Student: The target is the dATP/dGTP diphosphohydrolase N-terminal domain-containing protein from Selenomonas: MEQQKYPQDEEQNEYRYISASWLDEIAKGLTKGAAKHPGETWRTIPSDEHLSRAMRHINLYRLGDRSEPHIINASMRLMMAFCTTRNEEVMDMLGLSYEEAESK

The starting design is an 85-residue minibinder: SKEEIRKQIKEIEEVLEIVKGALENGESTEKVRAAIRAKISDPEIREILANALDMLGDPDPAKRFRFLILVQEKLIEKLKAELAQ

The predicted pose of the binder on its target:
């Protein structure tokens, strides 16, 4: 398949370097989670919990467990940790807590 | 600069009034997201407000708007304190 080069490709991050099948598997996993629960409950789970769960999946995969898509599940948890770490930094900067937000 | 901080405060206050109206009138989160993109010139502030709209992950727009209002009020408070230095 012939690829066309655009001028911006030389100076910008390019999505073509990211595995499309990996992104598709993450999207499937996130969609499945959203169908189970209204909203996106992972957004208020502490980042350390997401990191711990990702480590669990990596360990199970290395032990040979193939009963779950552990690599994809770990990937999803790391994405979630990235988002929640950023949120926690903003909340700390502003002096807010999720309990305070819910009482409003 | 202080002039830039004053501009940032004014932009956040404008969006705050839009969000309060959206809360009162039951408007969509997408209308609020569009207002953030249109009214906030600073990319970091724009990211903070857009993320705040999603941060609770709650399907109820009213809860999301109340949290966004709280974030905006705290951010205005912080910027005003910075302006006073």
């Amino acid at each position: 398949m012939e690829q066309q080069k655009y001028p911006q490709d030389e100076e910008q991050n390019e999505y073509r370097y990211i595995s499309a099948s990996w992104l598709d598997e993450i999207a499937k996993g996130l969609t499945k989670g959203a169908a189970k629960h209204p909203g996106e409950t992972w957004r208020t789970i502490p980042s350390d919990e997401h990191l711990s769960r990702a480590m669990r999946h990596i360990n199970l995969y290395r032990l040979g467990d193939r009963s779950e898509p552990h690599i994809i599940n770990a990937s999803m948890r790391l994405m979630m940790a990235f988002c929640t770490t950023r949120n926690e930094e903003v909340m700390d900067m502003l002096g807010l807590s999720y309990e305070e937000a819910e009482s409003k | 600069s202080k002039e830039e901080i004053r501009k940032q405060i004014k932009e956040i206050e404008e969006v705050l009034e839009i969000v309060k109206g959206a809360l009162e009138n039951g408007e969509s989160t997408e209308k609020v997201r569009a207002a953030i993109r249109a009214k906030i010139s600073d990319p970091e502030i724009r990211e903070i407000l857009a993320n705040a709209l999603d941060m609770l992950g709650d399907p109820d727009p009213a809860k999301r708007f109340r949290f966004l209002i709280l974030v905006q009020e705290k951010l205005i408070e912080k910027l005003k304190a910075e302006l006073a230095q």

Where do they meet?

Tutor: The binder's third and fourth helices cover a greasy patch formed by the target's Val90, Met91, Met93, Leu94, Leu96 and Tyr98, with the target's Arg86 at its edge. The loop joining those helices meets the target's Pro38 to Glu40. All the structures and outcomes here are computed, and none is measured. Each trial changes the binder and is compared with the incumbent, the best design so far.

Student: The first trial puts histidine in place of Gly57, glutamine in place of Pro59, serine in place of Leu75 and isoleucine in place of Lys78. Is the predicted binding stronger or weaker?

Tutor: Far weaker, with no reliable placement on the target. In the incumbent, Gly57 hydrogen-bonds backbone to backbone with the target's Glu40, and Pro59 rests on its Pro38 and Gly39. Leu75 and Lys78 cover the target's Leu94 and Met93. Glycine and proline often set a loop's shape, and serine offers little greasy surface, so either region could be responsible.

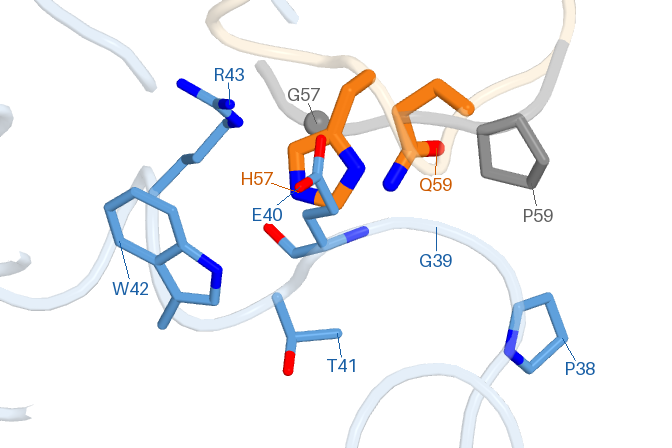
Histidine in place of Gly57 and glutamine in place of Pro59, overlaid on the earlier pose near the target's Pro38 to Arg43, with old side chains gray, new ones orange and target residues blue. Dashes in these pictures mark polar contacts in a single prediction; only those that persist from model to model count as bonds in the text.

Student: Does valine in place of Ile45 make the modelled association less stable?

Tutor: No, stability is about the same. This third-helix position has no lasting contact with the target before or after, and the incumbent stays.

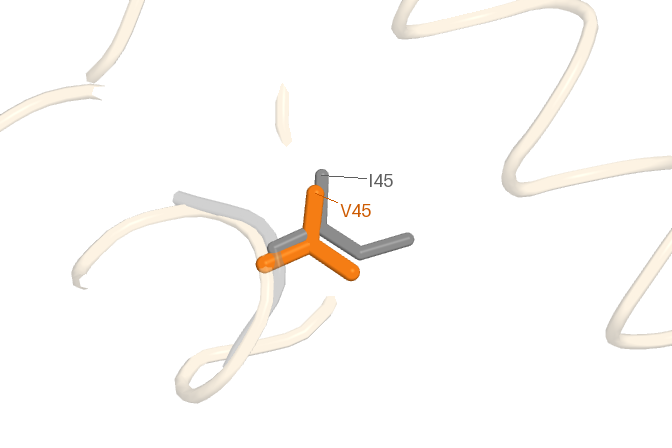
Valine in place of Ile45, with no target residue near enough to draw.

Student: With aspartate in place of Glu27, is the binder expected to hold on any differently?

Tutor: Not really. The change shortens a loop side chain while keeping its charge, and neither version engages the target. It is not kept.

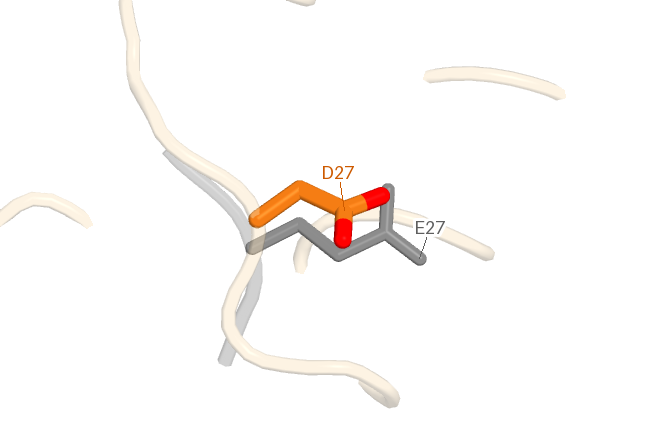
Aspartate in place of Glu27, with no target residue close enough to show.

Student: Does threonine in place of Ser41 enhance predicted binding?

Tutor: No, it is essentially unaltered. Both are small hydroxyl-bearing residues, and neither settles against the target from this loop position. Serine stays.

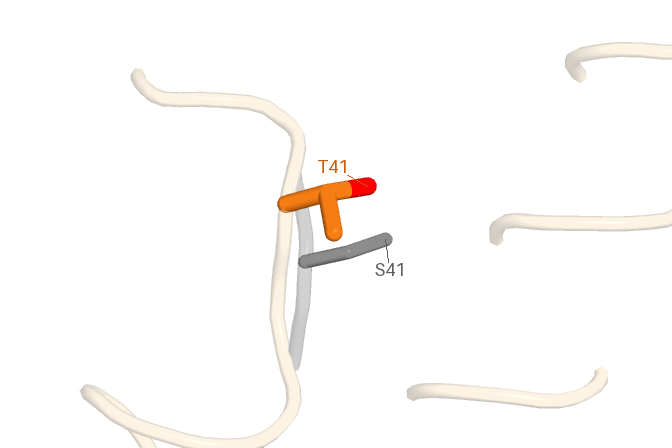
Threonine in place of Ser41, with no target residue in drawing range.

Student: Next come glutamate in place of Asn51, phenylalanine in place of Lys74, alanine in place of Leu75 and leucine in place of Lys78. A stronger predicted binder, or a weaker one?

Tutor: A much weaker one, with no trustworthy pose. Asn51 only grazes the target's Arg86 and Asn87, but the other three line its Met93, Leu94 and Leu96. Lysine's long carbon stem can cover greasy residues while its charged tip stays in water, so a hydrophobic replacement need not help. Alanine also shortens the reach at position 75. No single change can be blamed.

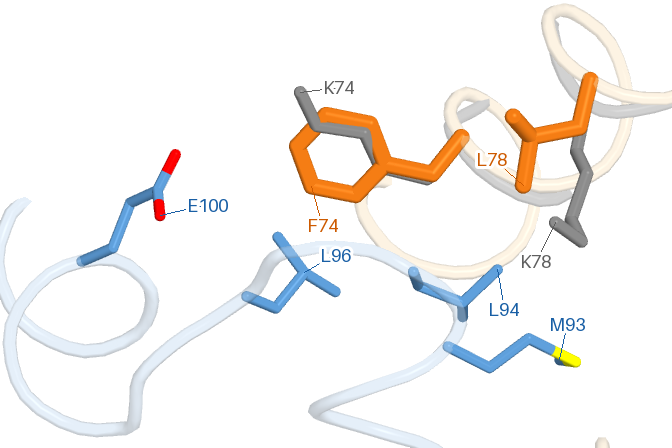
Phenylalanine in place of Lys74 and leucine in place of Lys78, overlaid on the earlier pose beside the target's Met93, Leu94, Leu96 and Glu100.

Student: Does leucine in place of Phe65 destabilize the computed association?

Tutor: No, it becomes more stable, and this variant is the new incumbent. Neither side chain at this fourth-helix position keeps contact with the target, though the binder's Glu44 gains a salt bridge to the target's Arg86. Altered packing within the binder may shift how it sits, but the contacts give no direct explanation.

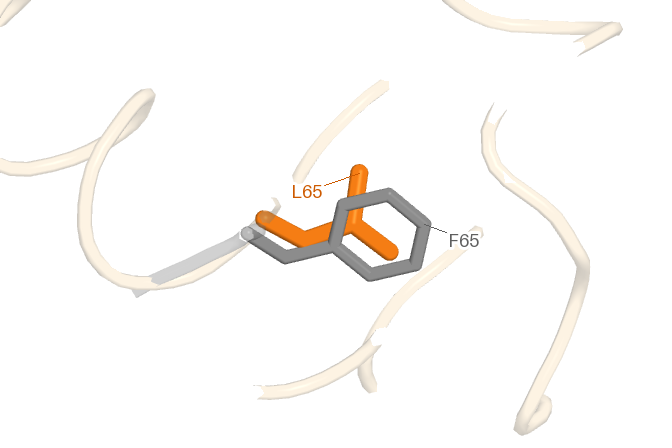
Leucine in place of Phe65, with no target residue near enough to draw.

Student: Does valine in place of Ile18 alter the predicted hold?

Tutor: It is much the same as before. Both residues, in the first helix, stay clear of the target, so the incumbent stands.

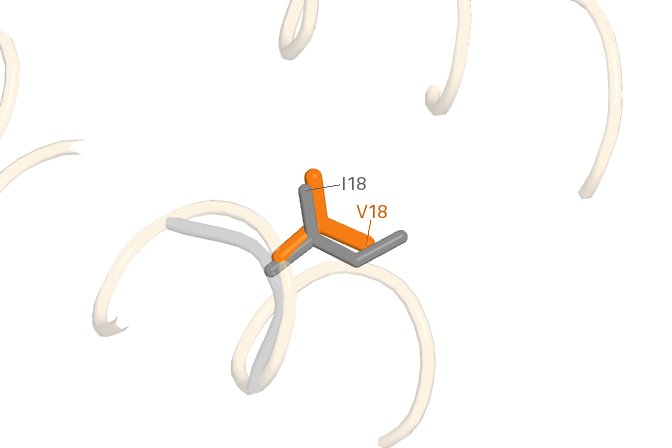
Valine in place of Ile18, with no target residue close enough to show.

Student: Take lysine in place of Glu44, leucine in place of Glu47, isoleucine in place of Leu56 and lysine in place of Arg66. Is modelled binding enhanced?

Tutor: No, it is reduced. Both glutamates pair with the target's Arg86, and neither replacement does. Ile56 still lies against the target's Tyr98, position 66 still only brushes its Lys104, and the binder's Asp54 gains a backbone hydrogen bond with its Arg43. Losing both acids is a plausible cause, though the trial does not isolate it.

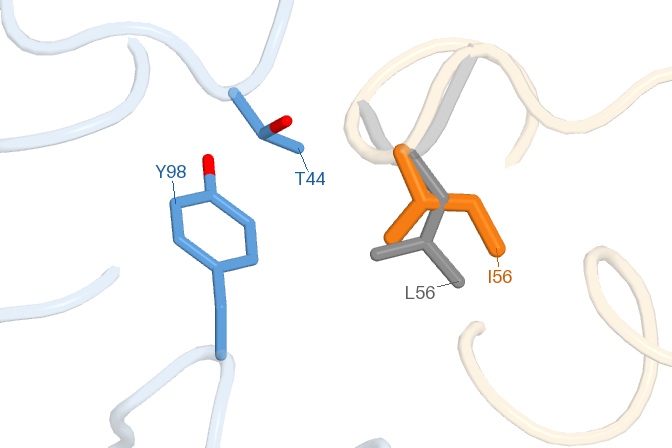
Isoleucine in place of Leu56, beside the target's Thr44 and Tyr98.

Student: What about lysine in place of Asp54, tyrosine in place of Met55, phenylalanine in place of Leu56 and arginine in place of Lys74? Stronger or weaker in the prediction?

Tutor: Far weaker. Lys54 brings positive charge close to the target's Arg43. Tyr55 meets the target's Arg43 and Asn87, whereas methionine meets its Asn87 and Val90, and Phe56 trades its Tyr98 for Ala101. The binder's Gly57 loses its backbone bond, and Pro59 leaves the target's Gly39. Arg74 adds a salt bridge to the target's Glu100 and bonds to its Leu94 and Gly95 backbone, but repulsion and bulk around the loop probably outweigh that.

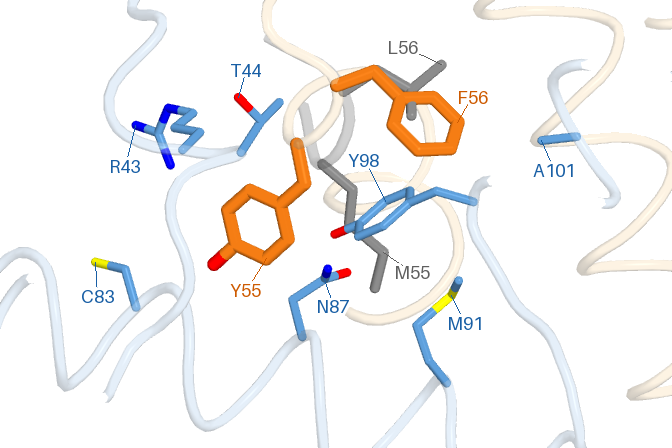
Tyrosine in place of Met55 and phenylalanine in place of Leu56, near the target's Arg43, Asn87, Tyr98 and Ala101.

Student: Now alanine in place of Arg46, valine in place of Phe67, alanine in place of Leu68 and alanine in place of Glu77. Is the predicted association less stable?

Tutor: No, it is more stable, and all four changes enter the incumbent. Only position 67 touches the target steadily: valine keeps the contact with its Ala101 and gives up its Met91. The binder's Leu56 gains the target's Thr44 and Glu102, although Met55 loses its Asn87 and Val90, and Asp54 nears its like-charged Glu40. Smaller side chains may let the binder settle differently, but the credit belongs to the group.

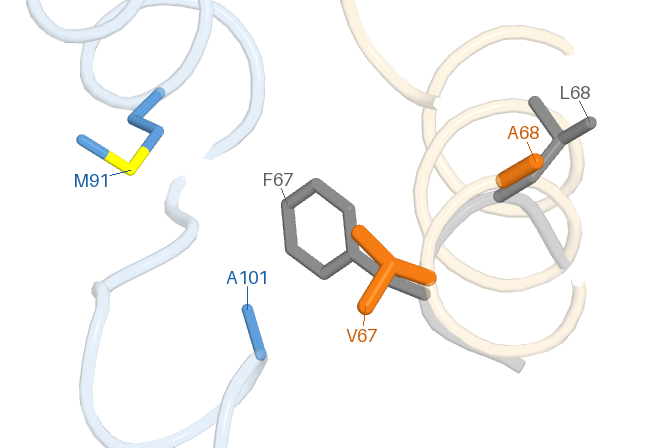
Valine in place of Phe67 and alanine in place of Leu68, near the target's Met91 and Ala101.

Student: With glutamine in place of Arg64, does the modelled binder hold on differently?

Tutor: Not really, so arginine stays. Its salt bridge to the target's Glu40 disappears, but so does the close approach of the binder's Asp54 to that same acid. The effects may cancel, or the bridge may be worth little.

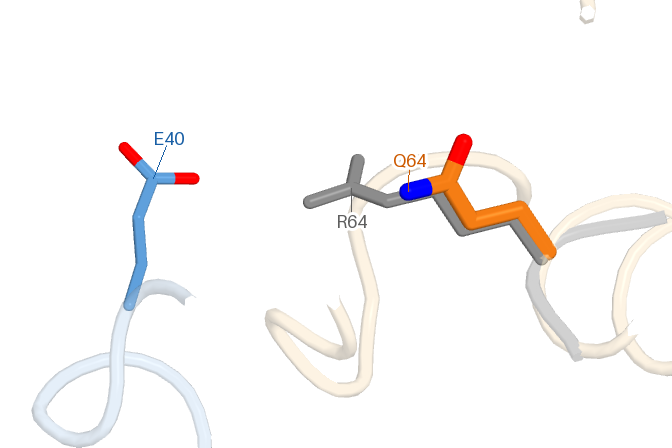
Glutamine in place of Arg64, near the target's Glu40.

Student: Do serine in place of Asn51, glutamate in place of Asp54, glutamine in place of Pro59 and aspartate in place of Arg66 enhance expected binding?

Tutor: No, they reduce it. Ser51 still only skims the target. Glu54 gains a salt bridge to the target's Arg43, and the binder's Ile48 and Met55 pick up its Met93 and Asn87, respectively. But Gln59 gives up proline's seat on the target's Pro38 and Gly39, and Asp66 loses arginine's packing and hydrogen bond with its Lys104. The binder's Glu44 also leaves the target's Arg86, and Leu56 its Thr44. Together, the losses seem to dominate.

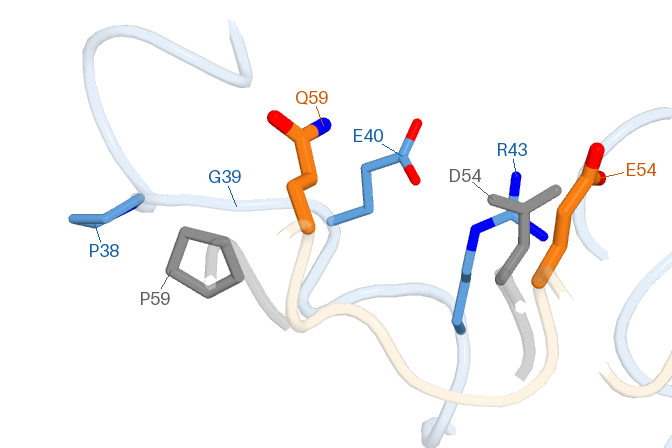
Glutamate in place of Asp54 and glutamine in place of Pro59, beside the target's Pro38, Gly39, Glu40 and Arg43.

Student: Is the variant with valine in place of Asn51 a stronger or weaker predicted binder?

Tutor: A stronger one, and it becomes the incumbent. Where asparagine hardly reaches the target, valine nestles against its Arg86, Asn87 and Val90. A compact nonpolar group probably suits this third-helix spot because it covers Val90 and the carbon stems of its neighbours. The binder's Ile48 gains the target's Met93, Met55 gains packing and a backbone hydrogen bond with its Asn87, and Asp54 moves away from its Glu40. The gain comes despite losing the binder's Glu44 bridge and Leu56's contact with the target's Thr44.

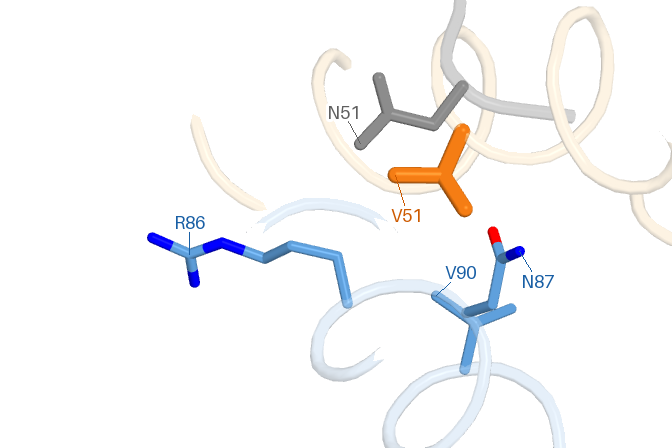
Valine in place of Asn51, beside the target's Arg86, Asn87 and Val90.

Student: Does leucine in place of Val71 make the computed association less stable?

Tutor: Yes, it does. Either residue touches the target's Leu94, but with leucine the binder's Val51 loses the target's Arg86, and Met55 loses its Val90. The larger side chain on the fourth helix may nudge the third away from the patch.

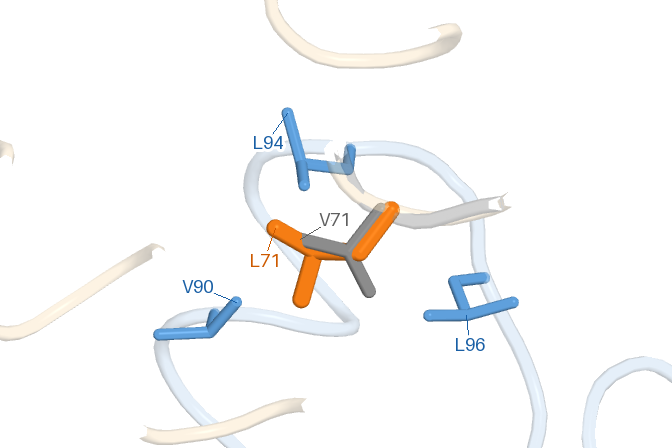
Leucine in place of Val71, near the target's Val90, Leu94 and Leu96.

Student: Does methionine in place of Leu75 change the predicted grip?

Tutor: Not appreciably. Methionine covers the target's Leu94 as leucine does, suggesting that either sizeable greasy side chain serves. Leucine stays.

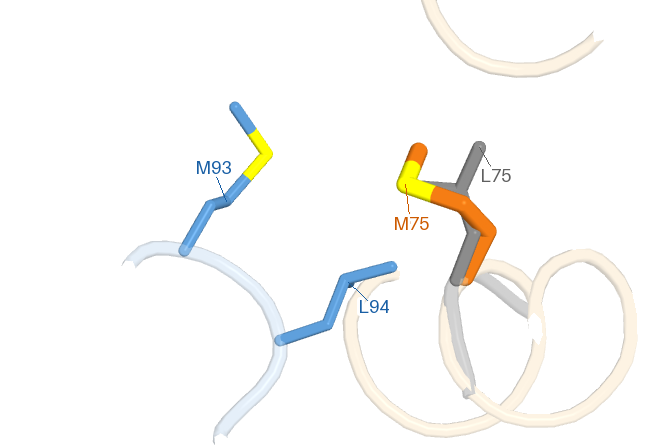
Methionine in place of Leu75, near the target's Met93 and Leu94.

Student: Does serine in place of Met55 enhance modelled binding?

Tutor: No, it reduces it greatly. Methionine lies among the target's Asn87, Val90, Met91, Leu96 and Tyr98. Serine hydrogen-bonds with the target's Asn87 and Arg43 but loses that packing. The binder's Leu56 shifts from the target's Ala101 and Glu102 toward its Asn87 and Met91, and Asp54 trades packing on its Arg43 for a bridge to Arg86. Polar bonds apparently cannot replace a long, flexible side chain filling this hollow.

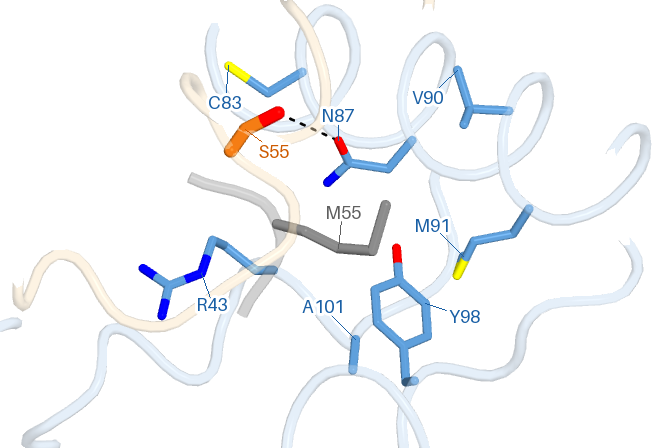
Serine in place of Met55, among the target's Arg43, Asn87, Val90, Met91 and Tyr98.

Student: Is alanine in place of Glu47 predicted to bind more strongly or more weakly?

Tutor: Neither; it binds about equally, and the incumbent stays. The salt bridge to the target's Arg86 goes, so that pair seems dispensable here, perhaps because water competes for both charges. That makes the lost acids a less certain explanation for the earlier trial with Lys44 and Leu47.

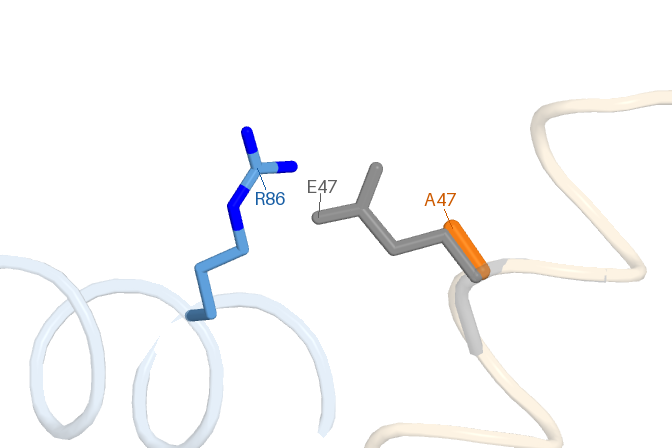
Alanine in place of Glu47, near the target's Arg86.

Student: Does methionine in place of Lys63 lower the predicted stability of the association?

Tutor: Yes, it becomes less stable. Lysine, on the fourth helix, hydrogen-bonds to the backbone of the target's Glu102 and lies along that residue and its Lys104. Methionine has no donor at its tip and keeps only the Lys104 contact. The binder's Met55 also loses the target's Leu96 and Tyr98, so the lysine may help pin this stretch in position.

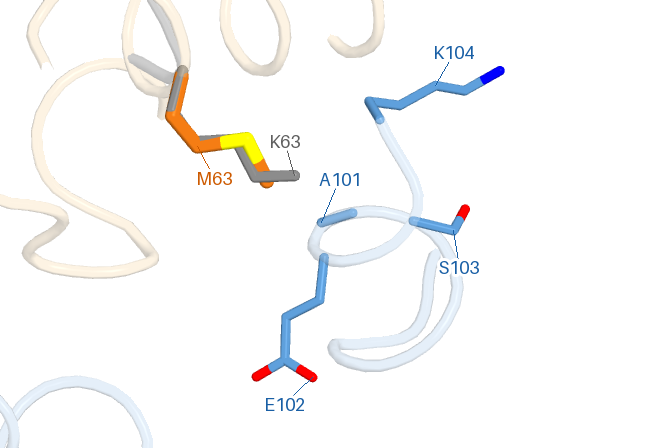
Methionine in place of Lys63, beside the target's Ala101 to Lys104.

Student: With valine in place of Met55, glycine in place of Leu56, glutamate in place of Lys63 and phenylalanine in place of Val67, is the expected hold any different?

Tutor: Yes, the binder loses hold badly, and no dependable pose emerges. Valine shortens the side chain in the central hollow, and glycine removes the one covering the target's Tyr98, Ala101 and Glu102. Glutamate cannot donate lysine's hydrogen bond, and phenylalanine restores bulk by the target's Ala101. The single changes at 55 and 63 make those positions suspects, but their shares are unknown.

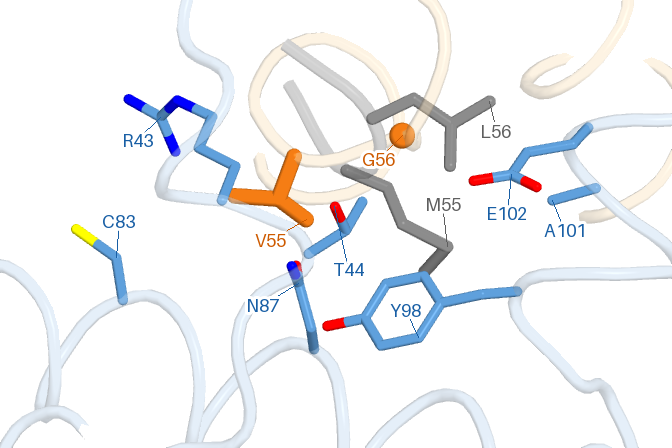
Valine in place of Met55 and glycine in place of Leu56, overlaid on the earlier pose near the target's Asn87, Tyr98, Ala101 and Glu102.

Student: Which design is best overall?

Tutor: The incumbent carrying Ala46, Val51, Leu65, Val67, Ala68 and Ala77. It is predicted to bind far better than the start, with a confidently modelled interface: SKEEIRKQIKEIEEVLEIVKGALENGESTEKVRAAIRAKISDPEIAEILAVALDMLGDPDPAKRLRVAILVQEKLIAKLKAELAQ

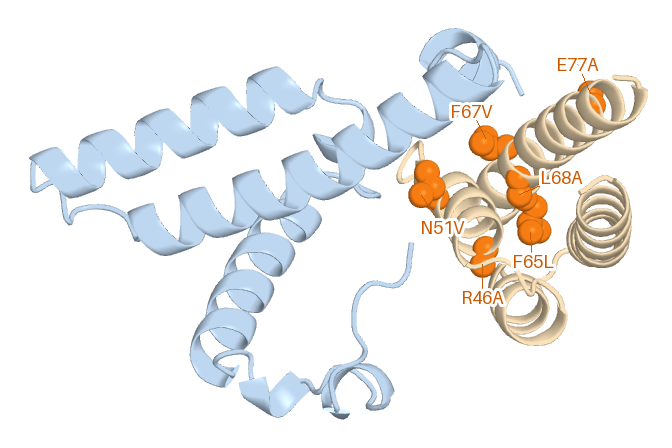
The final complex, with the target pale blue, the binder pale orange and side chains that differ from the start as orange spheres.

Student: So what does this target want from a binder?

Tutor: The predictions favor nonpolar side chains sized to its greasy patch. On the binder, that means long, flexible Met55 in the hollow, compact valines at 51 and 71, and leucine or methionine at 75, supported by Ile48, Leu56 and Leu70. They also favor Lys63 as a hydrogen-bond donor to the target's backbone. Gly57, Pro59, Arg66 and the stems of Lys74 and Lys78 look worth keeping, though they are changed only in groups, while the salt bridges from Glu47 and Arg64 each appear optional. The predictions argue against a small polar residue at 55, extra bulk at 71 and losing the donor at 63, and more tentatively against positive charge beside the target's Arg43.